Substitutions in a nanobody designed against Desemzia CheW

The target was the purine-binding chemotaxis protein CheW from Desemzia, and the binder was a nanobody of 118 residues. All structures and outcomes here came from computation, and none was measured. Residues are numbered sequentially along each chain, without an antibody numbering scheme.

Target sequence: MQIVMFTIKDNYYAIESKNVEEITQQLTWTPVPNAPKWVQGLINLRGEVLTLINFQQLLYPDGEEKDLCYNRSIILSTDKGKVALMVDNVEEVTQVEPSAIELADKNAQEKVAGVISIKEKLVSMLNLDALLPKSEGE

Starting design: QVQLVESGGGLVQAGGSLRLSCAASRSIGSNIVMGWYRQAPGKQRELVADIRSDGSANYADSVKGRFTIARDNAKNTAYLQMNSLKPEDTAVYYCNARDRLLGITLLWGQGTQVTVSS

In the starting model, the binder's CDR1 was held largely by polar contacts. Its Arg26 formed a salt bridge with target Glu120, its Ser27 paired backbone to backbone with target Glu120 and Leu122, and its Ser30 and Asn31 met the target loop at Asp10 and Asn11. In CDR3, Asp99 hydrogen-bonded to target Tyr13, while binder Leu101, Leu102, Ile104 and Leu106 covered a mostly nonpolar surface that included target Tyr13, Leu59, Val112 and Val115. The binder's Leu106 backbone and framework Trp108 hydrogen-bonded to target Asp105.

The first variant combined G29Y and T105Y. Binder Gly29 had grazed target Asp10 and Asn11, and binder Thr105 had rested on target Asp105. The variant was predicted to bind much more weakly than the start. It had no reliable pose, so contacts could not show whether either large ring was responsible.

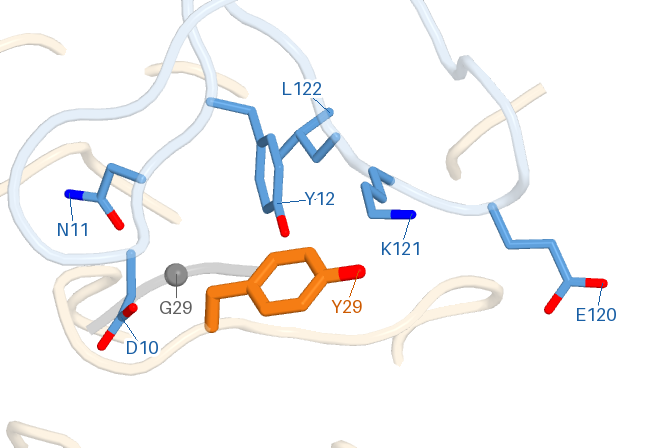
G29Y is shown with the old residue in gray, the new side chain in orange and target Asp10, Asn11, Tyr12, Glu120, Lys121 and Leu122 in blue. Throughout, dashed lines are the polar contacts of just the one model drawn; the text follows the consensus of the predictions, so the two can differ.

S27G and L107N came next. Binder Ser27 had made backbone hydrogen bonds with target Glu120 and Leu122, while binder Leu107 had only brushed target Val115 and Leu122. Predicted binding was far weaker, and the placement became uncertain. Glycine may have loosened the paired backbone, though its effect was not isolated.

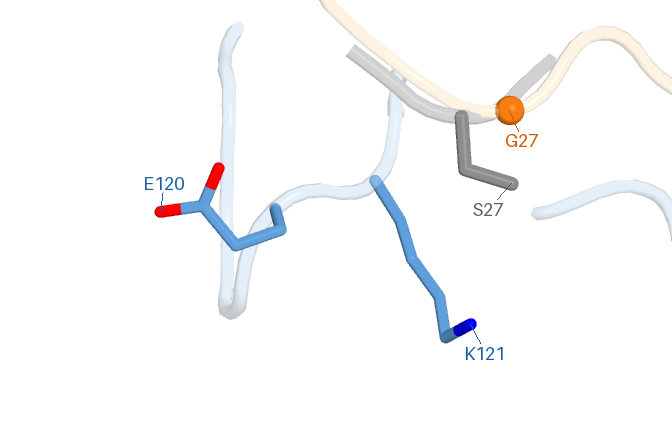
S27G is shown near target Glu120 and Lys121, with the variant laid onto the earlier design's pose.

G29H was paired with L101M, changing the binder's lightly touching glycine and a leucine that lay against target Tyr13 and Leu59. This variant was expected to bind much more weakly. Methionine is also nonpolar, and no dependable pose emerged to explain the loss.

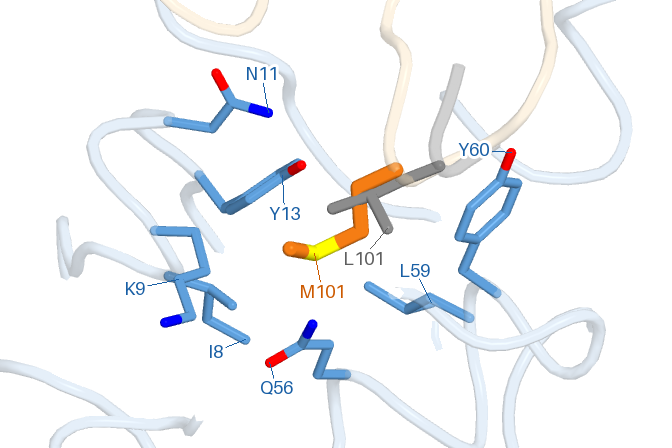
L101M is shown among target residues including Tyr13, Gln56 and Leu59.

L101F alone replaced the same leucine beside target Tyr13 and Leu59. The nanobody was predicted to bind more weakly and could not be placed with confidence. Hydrophobicity alone seemed insufficient here, perhaps because a rigid ring fitted less well than leucine's branched chain.

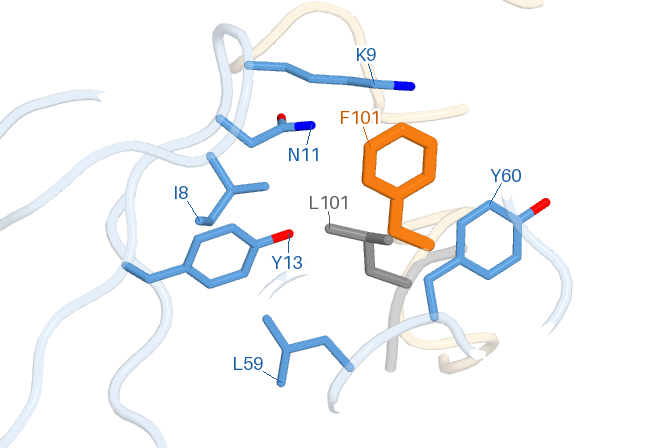
L101F is shown with target residues including Ile8, Tyr13 and Leu59.

G29S and L101E altered the binder's glycine near target Asp10 and Asn11 and its leucine on target Tyr13 and Leu59. Computed binding was far weaker, with no trustworthy pose. Placing a charge against nonpolar groups could have been costly, although the serine may also have contributed.

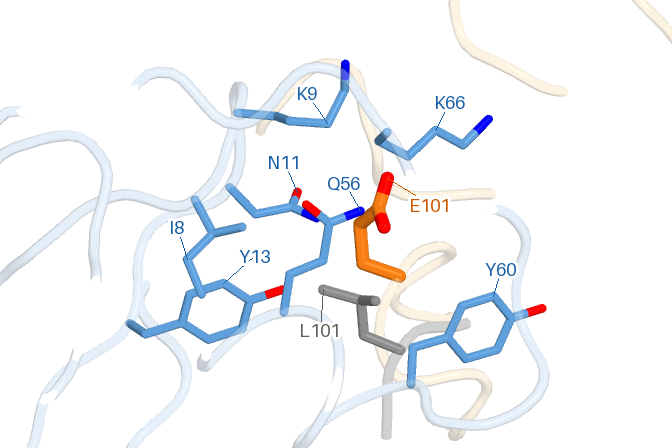
L101E is shown with target residues including Lys9, Tyr13 and Lys66.

D99N changed the binder aspartate that lay against target Tyr13 and hydrogen-bonded to it. With this substitution alone, the design was predicted to bind much more weakly, and its pose was unresolved. Asparagine keeps the size but loses the charge and trades an acceptor oxygen for a donor group, which suggested that the carboxylate itself mattered.

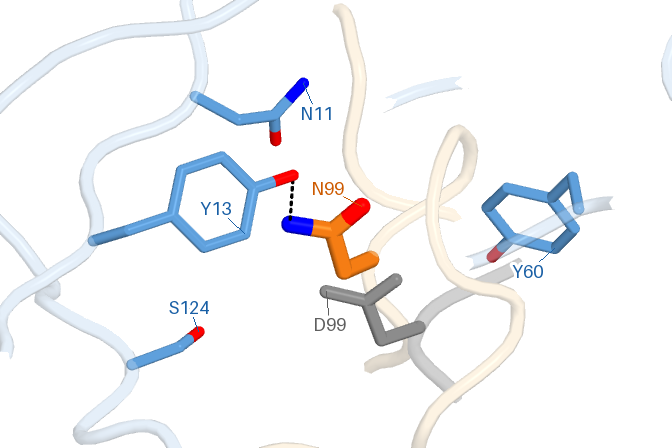
D99N is shown beside target Asn11, Tyr13, Tyr60 and Ser124.

N31D and L102E were made together. Binder Asn31 had contacted target Asn11, and binder Leu102 had nestled against target Tyr13, Leu59 and Leu126. The prediction was for far weaker binding, without a credible placement. Burying glutamate in that nonpolar patch, or bringing aspartate near target Asp10, might have been responsible.

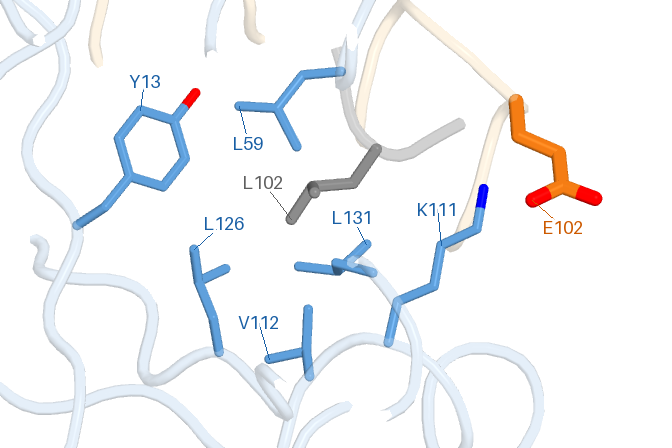
L102E is shown near target Tyr13, Leu59 and Leu126, with the variant superimposed on the earlier design's pose.

G103N added a side chain where the binder had no steady contact with the target. This variant was predicted to bind more tightly and became the best design so far. The new Asn103 rested against target Tyr60, probably extending the surface that CDR3 covered.

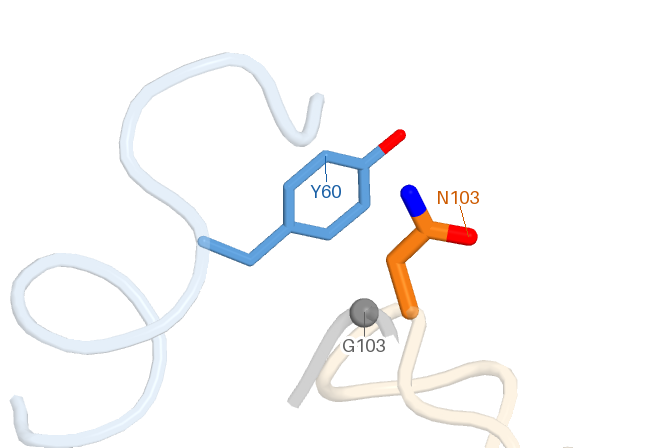
G103N is shown next to target Tyr60.

S27T and N31R were tried with Asn103 in place. Binder Ser27 had paired with the backbone of target Glu120 and Leu122, and binder Asn31 had hydrogen-bonded to target Lys9 and Asn11. Modelled binding was much weaker, and no pose was convincing. Either larger side chain might have disturbed the hydrogen bonding of CDR1.

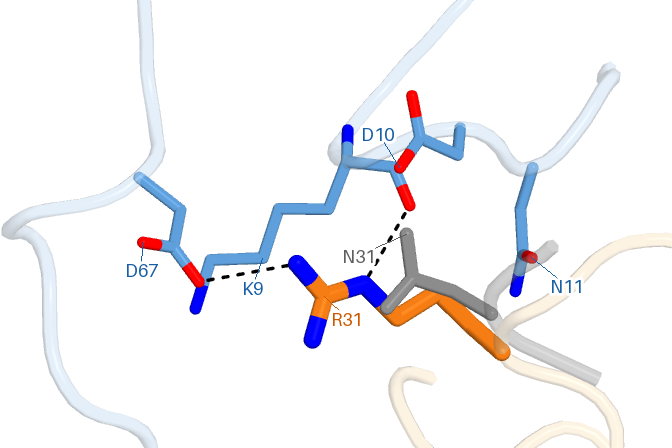
N31R is shown with target Lys9, Asp10, Asn11 and Asp67.

G29N and L102I followed. Binder Gly29 had still only skimmed target Asp10 and Asn11, while binder Leu102 had touched target Tyr13, Phe55, Gln56 and Leu59. The variant was predicted to bind more tightly, and both substitutions were carried forward. The new Asn29 lay against target Asn11 and Tyr12 and hydrogen-bonded to the backbone of target Leu122, whereas binder Ile102 retained only target Leu59. Binder Asp99 also gained a hydrogen bond to target Asn11. The added polar contacts may have outweighed the lost packing, but neither substitution could be credited alone.

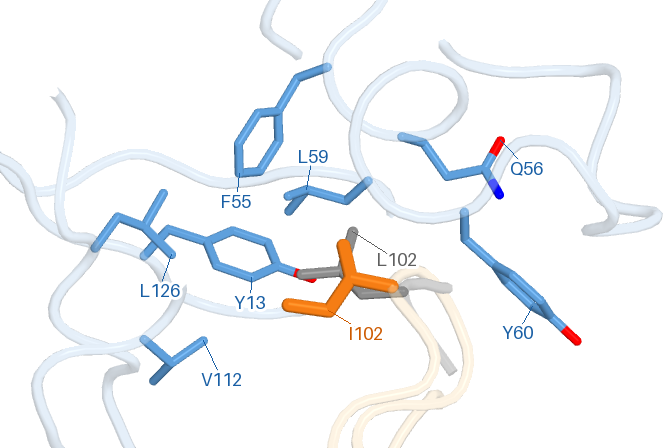
L102I is shown among target residues including Tyr13, Phe55, Gln56 and Leu59.

L101F was then combined with N103S. By now binder Leu101 touched target Ile8, Asn11 and Glu65, and its backbone hydrogen-bonded to target Gln56; binder Asn103 lay on target Tyr60. Predicted binding was far weaker than for the best design so far. The new ring reached target Lys9, Tyr13 and Leu68, among others, and the serine stayed on Tyr60. However, binder Arg100 lost a salt bridge with target Glu65, and binder Arg26 lost a hydrogen bond to target Ser117. The broader packing may have come at the expense of these polar contacts.

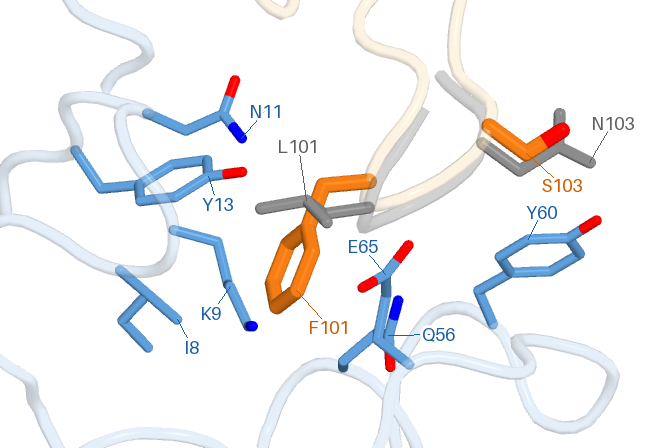
L101F and N103S are shown with target residues including Ile8, Tyr13, Tyr60 and Glu65.

D99N and I102E replaced the binder's aspartate bonded to target Asn11 and Tyr13 and its isoleucine on target Leu59. The variant was expected to bind much more weakly and lacked a reliable pose. This agreed with the result for D99N alone, and a charge beside Leu59 may have added to the cost.

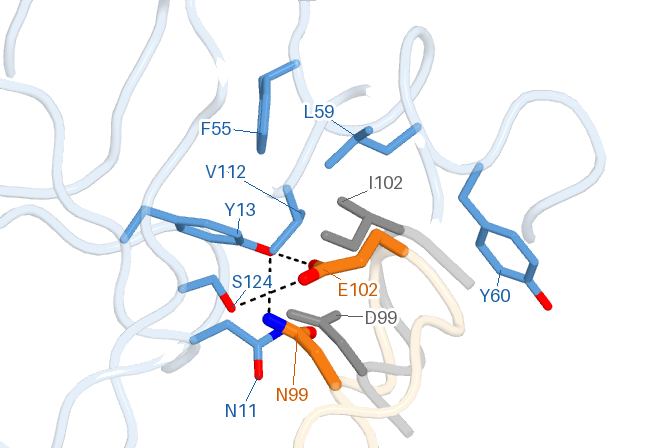
I102E and D99N are shown with target residues including Asn11, Tyr13 and Leu59.

L101Y and N103G changed the binder's leucine against target Ile8, Asn11 and Glu65 and its asparagine on target Tyr60. Binding was computed to be far weaker, with the placement in doubt. Ring bulk and removal of a previously helpful side chain were both plausible causes.

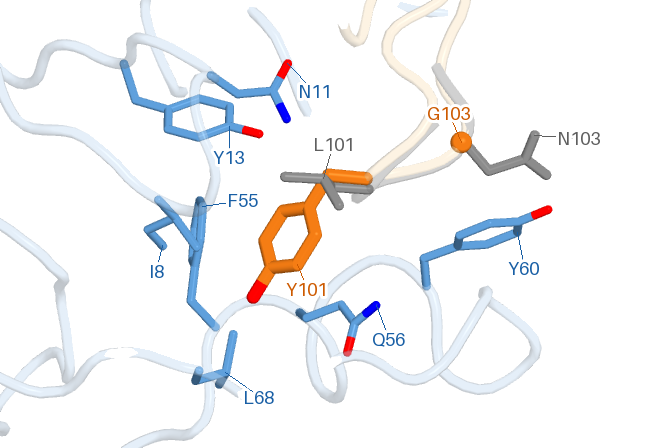
L101Y and N103G are shown with target residues including Ile8, Asn11, Gln56 and Tyr60.

R26V was paired with S53G. Binder Arg26 had a hydrogen bond to target Ser117 and a salt bridge with target Glu120, while Ser53 in CDR2 had no lasting target contact. This variant was predicted to bind much more tightly and became the best design so far. The new Val26 sat against target Ser117, Glu120 and Leu122, and binder Gly53 made no steady contact. Binder Val2 gained target Val115, binder Ile32 gained target Leu122, and binder Asn29 moved its hydrogen bond to the backbone of target Asp10. A compact valine may have let CDR1 settle better against the target strands, although an indirect effect of the glycine could not be excluded.

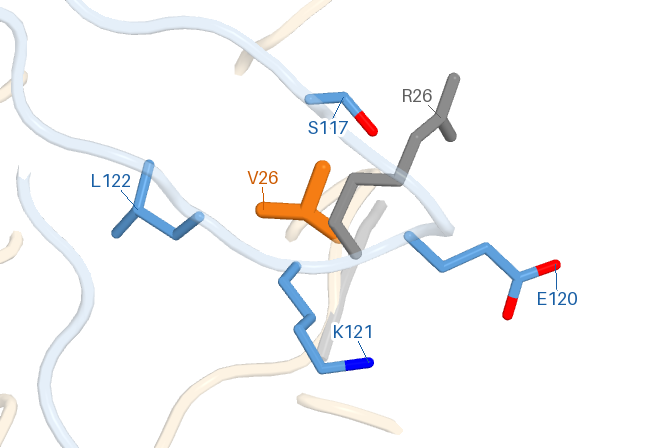
R26V is shown beside target Ser117, Glu120, Lys121 and Leu122.

V26R and L101E were tried on that design. Binder Val26 had touched target Ser117, Glu120 and Leu122, and binder Leu101 had touched target Ile8, Lys9, Asn11 and Glu65. Much weaker binding was predicted. The restored arginine contacted only Ser117, and binder Ser27 lost its backbone pairing with target Glu120. The glutamate formed a salt bridge with target Lys66, which apparently did not repay the contacts lost at the two sites.

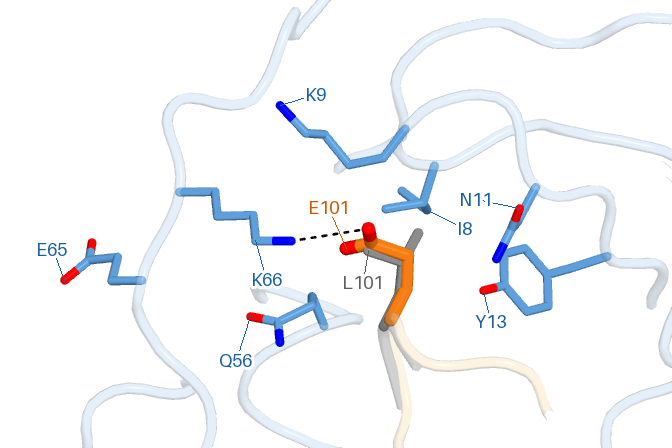
L101E is shown with target residues including Lys9, Gln56, Glu65 and Lys66.

R100D and L106W came together. Binder Arg100 had formed the salt bridge with target Glu65, and binder Leu106 had lain on target Val112 and Val115 while pairing with the backbone of target Asp105. The variant was predicted to bind far more weakly. The aspartate merely grazed target Tyr60, and the tryptophan touched target Val115 and Leu122 and hydrogen-bonded to target Ser124. The salt bridge and backbone pairing were both gone, and either loss could have mattered.

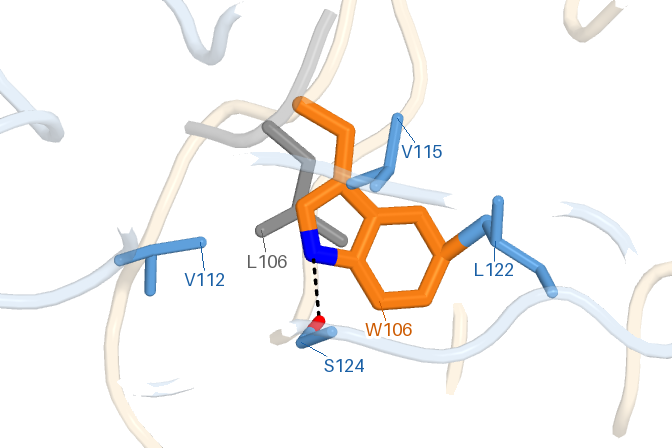
L106W is shown with target Val112, Val115, Leu122 and Ser124.

L101V and L106Y replaced the binder leucines that lay by target Ile8 and Asn11 and by target Val112 and Val115, respectively. Modelled binding was much weaker. The shorter valine touched only target Lys9 and Gln56. The tyrosine kept both target valines and bonded to target Ser124, but the backbone pairing with target Asp105 disappeared, as did binder Arg100's salt bridge. The altered side-chain sizes may have shifted CDR3.

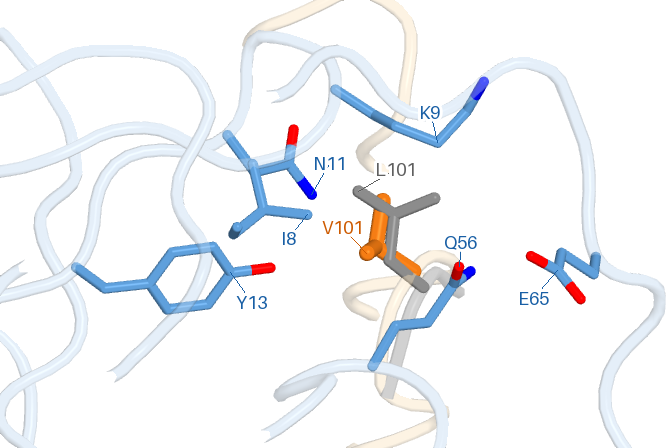
L101V is shown among target residues including Ile8, Lys9, Gln56 and Glu65.

N31R and N103F changed the binder asparagines that hydrogen-bonded to target Asp10 and rested on target Tyr60, respectively. The variant was predicted to bind more weakly. The phenylalanine stayed on Tyr60. The arginine gave up Asp10, formed a salt bridge with target Glu65 and bonded to the backbone of target Lys9, close to that lysine's positive charge. Repulsion may have offset the gains, which included new salt bridges to target Glu64, though the phenylalanine's share was unknown.

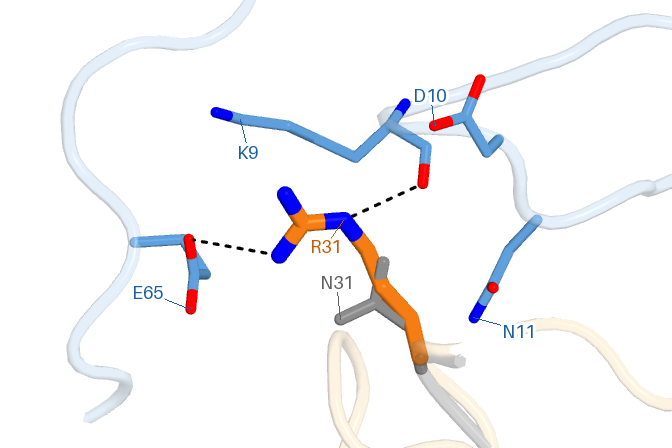
N31R is shown beside target Lys9, Asp10, Asn11 and Glu65.

The best design overall carried R26V, G29N, S53G, L102I and G103N. It was predicted to bind much more tightly than the start, and its interface was modelled with confidence.

Final design: QVQLVESGGGLVQAGGSLRLSCAASVSINSNIVMGWYRQAPGKQRELVADIRGDGSANYADSVKGRFTIARDNAKNTAYLQMNSLKPEDTAVYYCNARDRLINITLLWGQGTQVTVSS

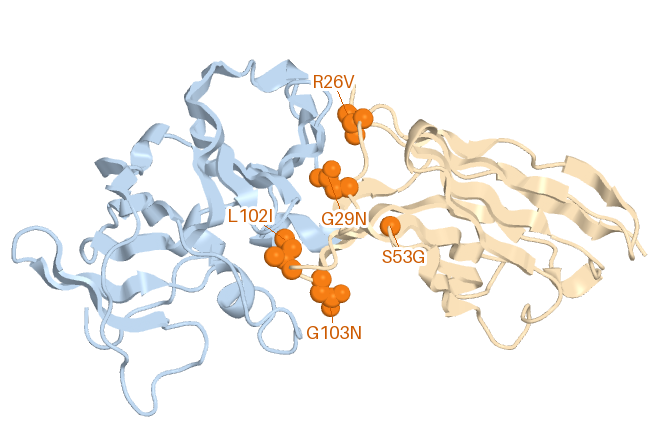
The whole final complex is shown with the target in pale blue, the binder in pale orange and the side chains that differ from the start as orange spheres.

In CDR3, the predictions favored medium-sized aliphatic side chains: binder Leu101 by target Ile8, Ile102 on target Leu59, and Ile104 and Leu106 around target Val112. Polar contacts surrounded this packing, with binder Asp99 bonded to target Asn11 and Tyr13, Arg100 paired with target Glu65, and the Leu106 backbone and Trp108 bonded to target Asp105. In CDR1, they favored a compact Val26 against target Leu122, Ser27 paired with the backbone of target Glu120, and small, uncharged polar residues at binder positions 29 to 31 facing target Asp10.

The clearest evidence, from single substitutions, supported aspartate over asparagine at binder position 99, leucine over phenylalanine at 101, and asparagine over glycine at 103, beside target Tyr60. With less certainty, because the substitutions came in pairs, the predictions argued against other replacements of binder Leu101, glutamate at 102, aromatic rings at 106, charge reversal at 100, charged residues at 31 and changes to Ser27. Variants that gained a salt bridge or hydrogen bond while losing backbone pairing with target Glu120 or Asp105 were predicted to bind much more weakly.